The binder covered a surface of an ArsR family transcriptional regulator where a helix lies beside a pair of strands and their connecting loop. The site mixed small nonpolar patches with polar and positively charged side chains. All structures and changes in binding described here were computed, not measured in the laboratory.

Target sequence: MSLDLPDTHRTAPEATPVPPERMVAQAQAAAGFLKALSHEGRLMILCHLSNGERSVTELETLLSTRQAAVSQQLARLRQDGLVSARREGKTIWYSIADPKVSRAVAMLYDMFCRP

Starting 76-residue minibinder: NEDEEAYELALDYYSLSNNQPPTEEGIKFIERAIKELEEKGKKVGFKDEKLKKDFEAFLKDIKKILEEKKEKLKKQ

Co-folded model of the target and the binder:
């Protein structure tokens, strides 16, 4: 004999099971997202972009010792849809495009950098 | 769509080319990027005139970057 909650929970749609094939697709999408973040240089770039829009030159300065790969990592992040780019004169400005990135970076900072 | 993909490739190659060192290897990278963009532009054909114009502007700017890097290499 089970005890039901008194009123609304039994009609809540959030208990609907995810079909097995959709669950595989969701796991694949999540793994792909994590794989795109699985690089120290890309994580550092994304951390700086969490504070605002940056150019390649600004990121080279902020990272000080990693500049040779910055433009390659930004192109990779843009191709993966994680950052967007806009042209202003001769400068390309990058910003976070996917809100999952901001959330993941904040989570990782909390897990690894919080005293 | 194909027009936006071509534009975004040109944007990426512009940023990458601008950050190449003025070395033989950097120049070869830029030359390959130009060739790939020219081939992409022919294949896509462009339906959006603004994206076509922007793509061609990037390609023109990358060609300018190539000449600038070649001149810098000569001064070394």
């Amino acid at each position: 004999m089970s005890l039901d909650l008194p009123d609304t929970h039994r009609t809540a749609p959030e208990a609907t099971p995810v079909p097995p094939e959709r669950m595989v697709a969701q796991a694949q999408a999540a793994a792909g997202f994590l794989k795109a973040l699985s690089h120290e240089g890309r994580l550092m770039i994304l951390c700086h972009l969490s504070n605002g829009e940056r150019s390649v030159t600004e990121l080279e300065t902020l990272l000080s010792t990693r500049q040779a790969a910055v433009s390659q990592q930004l192109a990779r992040l843009r191709q993966d849809g994680l950052v967007s780019a806009r042209r202003e004169g001769k400068t390309i400005w990058y910003s976070i495009a996917d809100p999952k990135v901001s959330r993941a970076v904040a989570m990782l900072y909390d897990m690894f950098c919080r005293p | 769509n194909e027009d936006e993909e071509a534009y975004e490739l040109a944007l990426d190659y512009y940023s990458l080319s601008n950050n190449q060192p003025p070395t033989e290897e950097g120049i070869k990278f830029i030359e390959r990027a130009i060739k790939e963009l020219e081939e992409k532009g022919k294949k896509v054909g462009f339906k959006d005139e603004k994206l076509k114009k922007d793509f061609e502007a990037f390609l023109k700017d990358i060609k300018k970057i190539l000449e600038e890097k070649k001149e810098k290499l000569k001064k070394q």

In the starting model, binder helix 1 ran across the target's helix, from Ser71 to Gln79, and over its strand residues Ala85, Ile92 and Tyr94. Binder helix 3 met target Arg87, Lys90 and Ile92. Each candidate was made from the running best, initially this design, and compared with it. All substitutions were in the binder.

## Candidate 1

Asn19Phe replaced a helix 1 residue resting against target Ser71, and Asp61Val removed a helix 3 carboxylate paired with target Arg87 and Lys90. On this prediction, the pair would make binding far weaker. No reliable complex emerged. Lost charge pairing or the added ring could have been responsible.

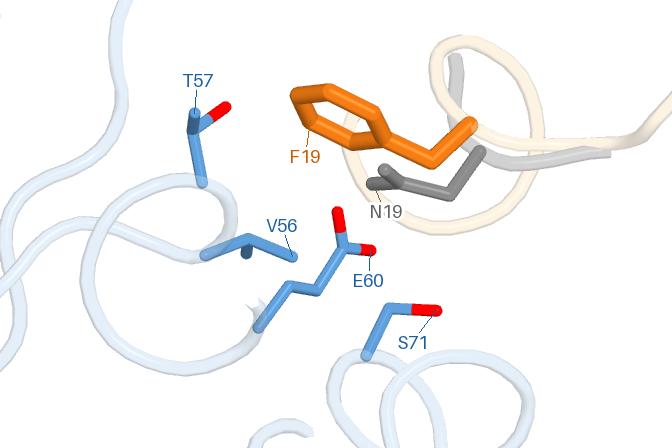
Asn19Phe overlaid on the earlier pose near target Val56, Thr57, Glu60 and Ser71, with the old side chain gray, the new one orange and target residues blue. Each close-up shows one of several predicted models, with close polar atoms joined by dashes; the discussion ignores those that don't recur across predictions.

## Candidate 2

Glu8Gly removed a helix 1 side chain salt-bridged to target Arg78, while Phe58Ile replaced a helix 3 ring lying against target Arg87 and Ile92. Predicted binding moved sharply upward, and this became the running best. Gly8 formed a backbone hydrogen bond with Arg78, Ile58 touched only Arg87, and binder Leu11 also reached Arg87. Smaller side chains may have let the helices settle better, although neither substitution was tested alone.

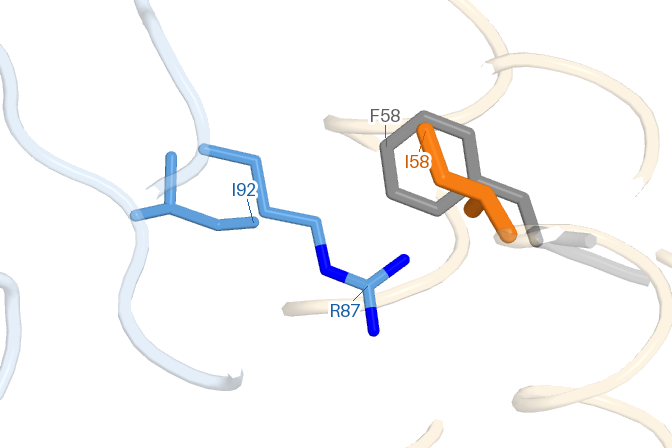
Phe58Ile with target Arg87 and Ile92.

## Candidate 3

Gly8Phe added a ring where glycine had made its backbone hydrogen bond with target Arg78. The binder was now expected to bind less readily. Phe8 lay against target Arg78, Ala85 and Ile92, but the binder sat differently, suggesting that accommodating the ring cost it a better arrangement.

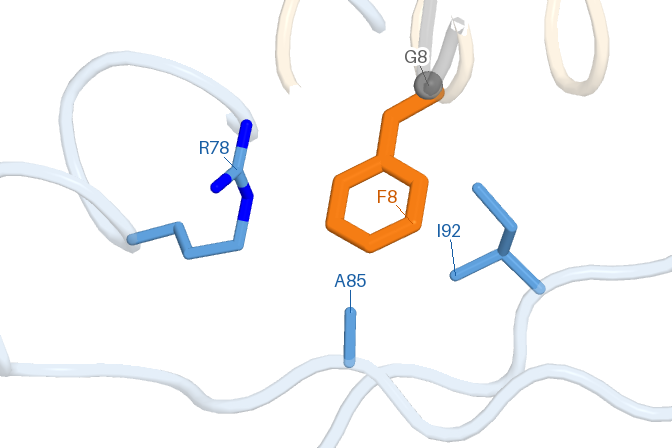
Gly8Phe with target Arg78, Ala85 and Ile92, the old binder overlaid on the new pose.

## Candidate 4

Asp12Phe and Leu16Ser altered helix 1. Asp12 had touched target Ala75, formed a salt bridge with Arg78 and hydrogen-bonded to Gln79, while Leu16 had covered target Ser71 and Gln72. The pair appeared highly detrimental to modelled binding. The binder could not be placed with confidence, plausibly because both a charge pair and nonpolar packing were removed.

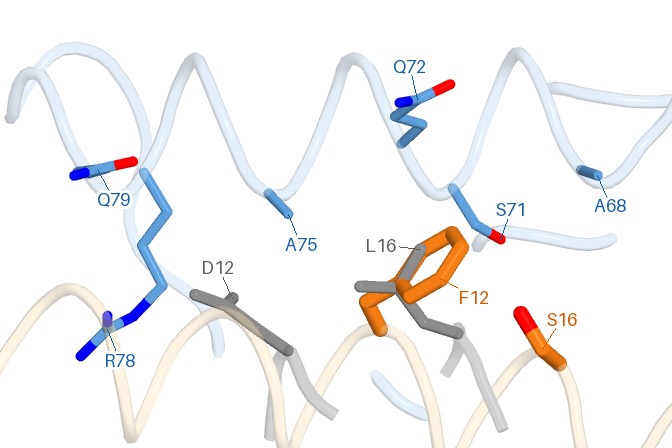
Asp12Phe and Leu16Ser with target Ser71, Gln72, Ala75, Arg78 and Gln79.

## Candidate 5

Leu11Tyr enlarged a helix 1 residue nestled among target Ala85, Arg87 and Ile92, and Asp12Leu removed the charge facing target Arg78. Together they were predicted to make binding much weaker. The docking was uncertain. Tyrosine may have crowded the strands, and leucine, though close to aspartate in size, cannot form a salt bridge.

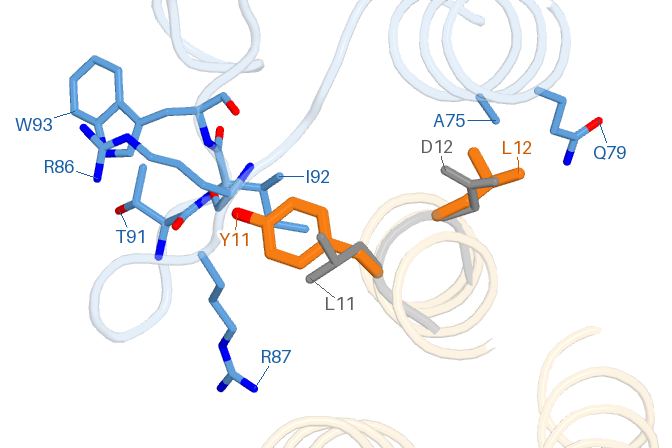
Leu11Tyr and Asp12Leu overlaid on the earlier pose near target Ala75, Gln79, Arg87 and Ile92.

## Candidate 6

Gly8Gln and Asp12Trp changed residues on successive helical turns, both in contact with target Arg78. The direction of computed binding was steeply downward. No dependable pose was found, perhaps because a bulky, uncharged indole could not stand in for aspartate. The glutamine's share remained unknown.

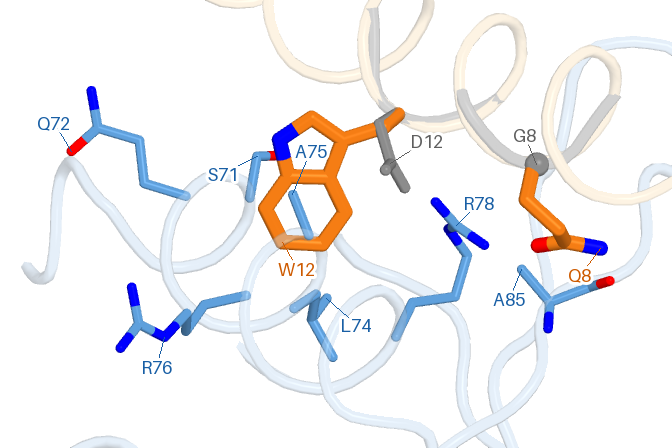
Gly8Gln and Asp12Trp overlaid on the earlier pose near target Gln72, Ala75, Arg78 and Ala85.

## Candidate 7

Leu11Val shortened the side chain lying against target Ala85, Arg87 and Ile92. The resulting binder was predicted to bind more readily and became the running best. Of those contacts, Val11 retained only Ile92, so the contacts alone did not explain the gain. A compact nonpolar group may have fitted more easily against the strands.

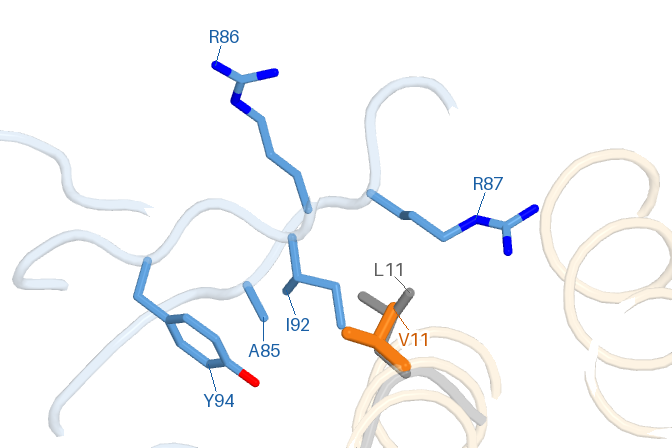
Leu11Val with target Ala85, Arg86, Arg87, Ile92 and Tyr94.

## Candidate 8

Tyr7Glu replaced a helix 1 residue that leaned on target Arg86 and hydrogen-bonded to the Arg87 backbone. Asp61Glu lengthened the acid paired with Arg87. In the calculation, the combination appeared very harmful to binding. Glu7 made no persistent contact, and Glu61 only grazed target Arg87 and Lys90. Negative charge near these basic residues was apparently insufficient without suitable geometry.

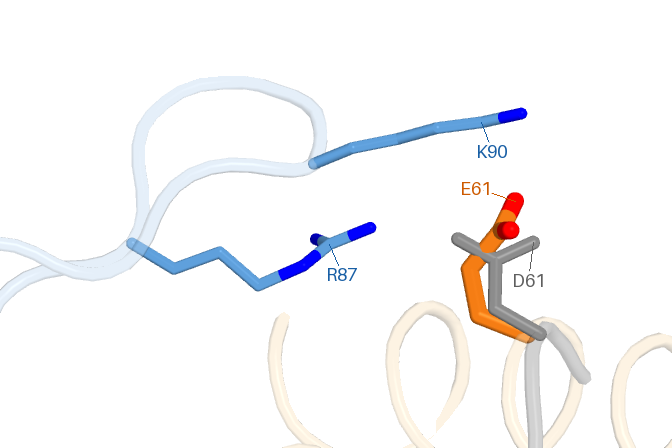
Asp61Glu with target Arg87 and Lys90.

## Candidate 9

Tyr7Asp removed the same ring from target Arg86 and Arg87, while Ala57Gly trimmed a helix 3 residue that just brushed Arg87. As modelled, the pair would make binding weaker. Asp7 found no steady partner, and Gly57 remained marginal. Loss of the tyrosine contacts was the likelier cause, although glycine can also destabilize a helix.

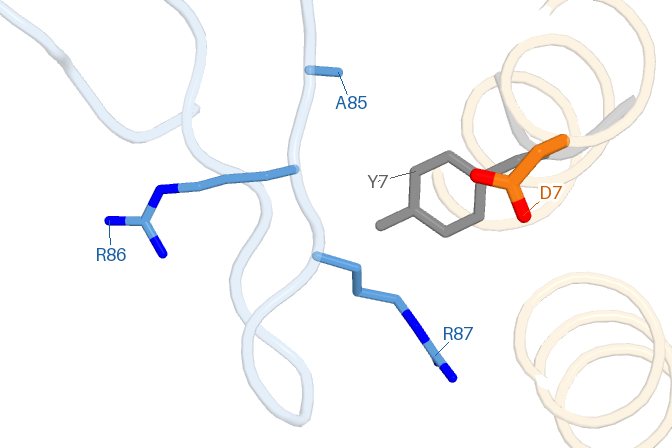
Tyr7Asp with target Ala85, Arg86 and Arg87.

## Candidate 10

Asp12Tyr and Asp61Glu replaced the aspartates salt-bridged to target Arg78 and Arg87, respectively. Predicted binding fell steeply. No trustworthy arrangement was obtained. A large neutral ring probably suited Arg78 poorly, and the longer acid may have added to the loss.

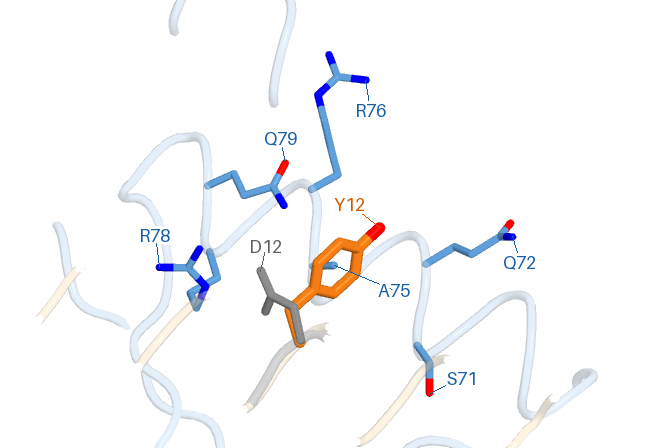
Asp12Tyr overlaid on the earlier pose near target Gln72, Ala75, Arg78 and Gln79.

## Candidate 11

Glu5Asp shortened a helix 1 acid paired with target Arg78, and Tyr14Lys replaced a ring on the same helix that covered target Arg87 and Ile92. This binder was expected to engage the target far less readily. Its placement was unresolved. Lysine may have been repelled by Arg87, and aspartate may have fallen short of Arg78.

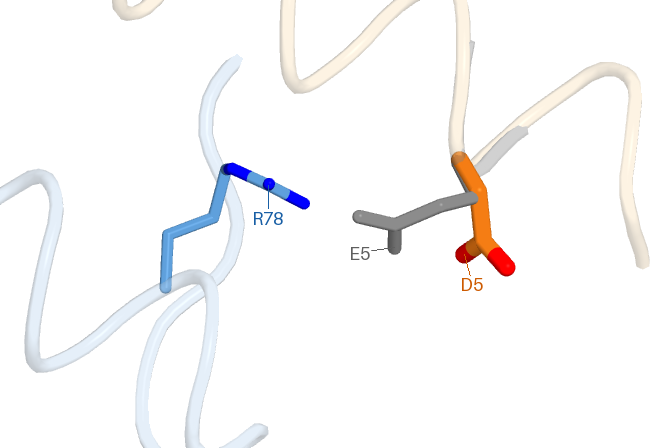
Glu5Asp overlaid on the earlier pose near target Arg78.

## Candidate 12

Asp12Gln alone exchanged the acid contacting target Ala75, Arg78 and Gln79 for a longer, neutral amide. It appeared strongly detrimental to predicted binding. No reliable complex formed in the model. Because glutamine can still hydrogen-bond, the result pointed to a need for aspartate's charge, its short reach, or both.

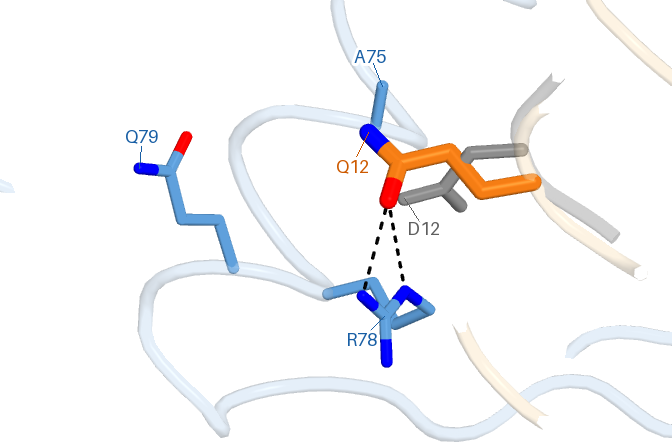
Asp12Gln with target Ala75, Arg78 and Gln79.

## Candidate 13

Tyr14Asn removed the ring over target Arg87 and Ile92, and Ala57Gly removed a methyl group at the fringe of Arg87. By this estimate, binding would be far weaker. Asn14 kept only the Ile92 contact, and Gly57 gained a backbone hydrogen bond with Arg87. Hydrogen bonds rearranged along helix 1, and binder Glu5 lost its salt bridge to target Arg78. The tyrosine may have helped to position the whole helix.

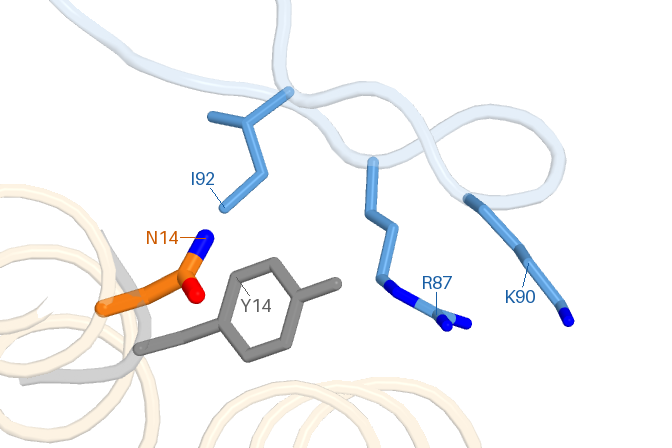
Tyr14Asn with target Arg87, Lys90 and Ile92.

## Candidate 14

Ser15Tyr and Asn19Gln enlarged helix 1 residues that hydrogen-bonded to target Ser71; Asn19 had also touched target Gln67 and Ala68. Computed binding shifted far downward. The binder had no well-defined position, possibly because there was little room for larger side chains against the target's helix.

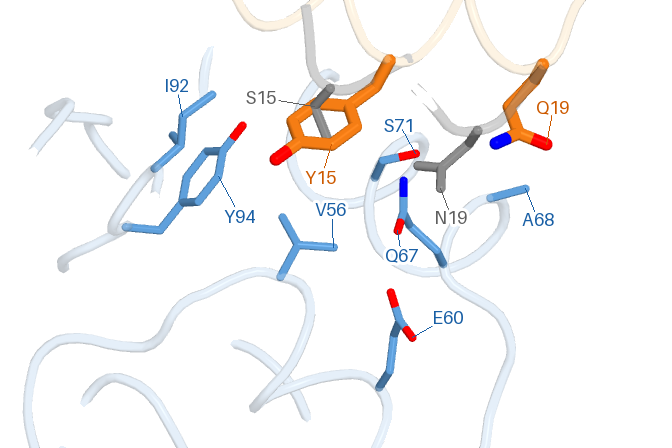
Ser15Tyr and Asn19Gln with target Gln67, Ala68, Ser71, Ile92 and Tyr94.

## Candidate 15

Gly8Glu restored the starting residue at the backbone contact with target Arg78, and Ile58Thr put a hydroxyl where isoleucine had rested on target Arg87. The binder was now predicted to bind more readily, and it became the running best. Glu8 lay along target Arg78 and Ser84 and hydrogen-bonded to the Ala85 backbone. Thr58 kept the Arg87 packing and added a hydrogen bond to it. Binder Val11 gained contact with Ala85 and Arg87, while binder Asp12 switched its hydrogen bond from target Gln79 to Tyr94. The new polar contacts at either substituted position could explain the gain.

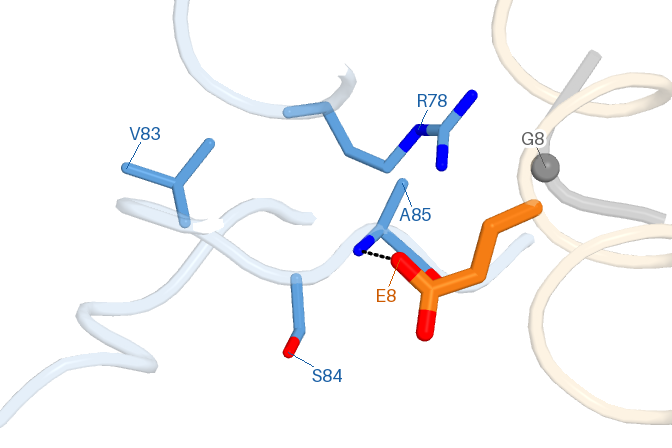
Gly8Glu with target Arg78, Val83, Ser84 and Ala85.

## Candidate 16

Asp12Val removed the acid linking target Arg78 and Tyr94, and Tyr14Glu replaced the ring against target Arg87 and Ile92. The pair appeared severely damaging to computed binding. The complex could not be modelled with confidence. An acid near Arg87 apparently did not make up for the lost salt bridge and aromatic packing.

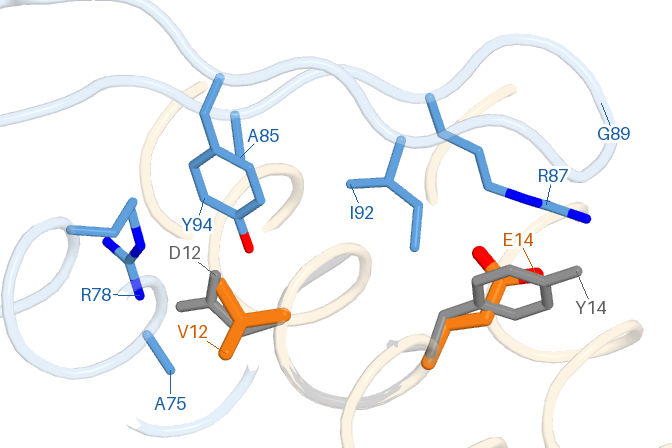
Asp12Val and Tyr14Glu overlaid on the earlier pose near target Ala75, Arg78, Arg87, Ile92 and Tyr94.

## Final design and target preferences

Candidate 15 was the best overall, with predicted binding far stronger than that of the start. Because position 8 had returned to glutamate, its net substitutions were Leu11Val and Phe58Thr.

Final sequence: NEDEEAYELAVDYYSLSNNQPPTEEGIKFIERAIKELEEKGKKVGFKDEKLKKDFEATLKDIKKILEEKKEKLKKQ

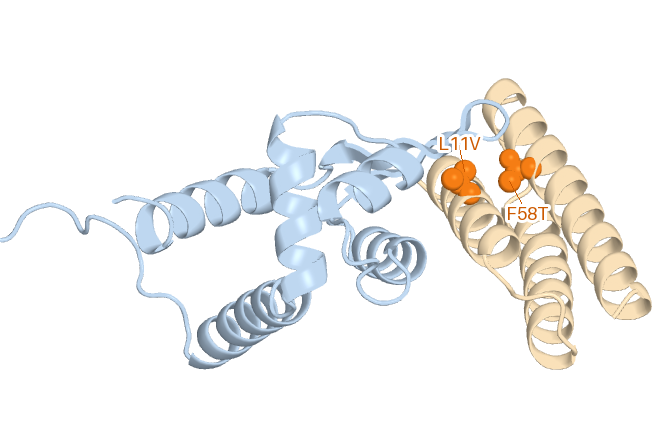
The final complex, with the target pale blue, the binder pale orange and the side chains that differ from the start as orange spheres.

The predictions favored an interface built around target Arg78 and Arg87. At Arg78, the clearest preference was for aspartate at binder position 12, accompanied by Glu5 and Glu8. Every candidate that replaced Asp12 fared far worse, although only glutamine was tested alone. Position 8 accommodated glycine or glutamate, whereas phenylalanine was disfavored.

Along the target's strands, the favored binder offered a compact nonpolar Val11 flanked by aromatic Tyr7 and Tyr14, while small, polar Thr58 and short, acidic Asp61 engaged Arg87. Near target Ser71, it kept small hydrogen-bonding residues, Ser15 and Asn19, beside nonpolar Leu16. Apart from Val11, these preferences rested on paired substitutions and were less certain. The predictions argued against neutralizing Asp12, exchanging the interface tyrosines for charged or small polar residues, altering Asp61, or placing bulky rings at positions 8, 11, 12, 15 and 19.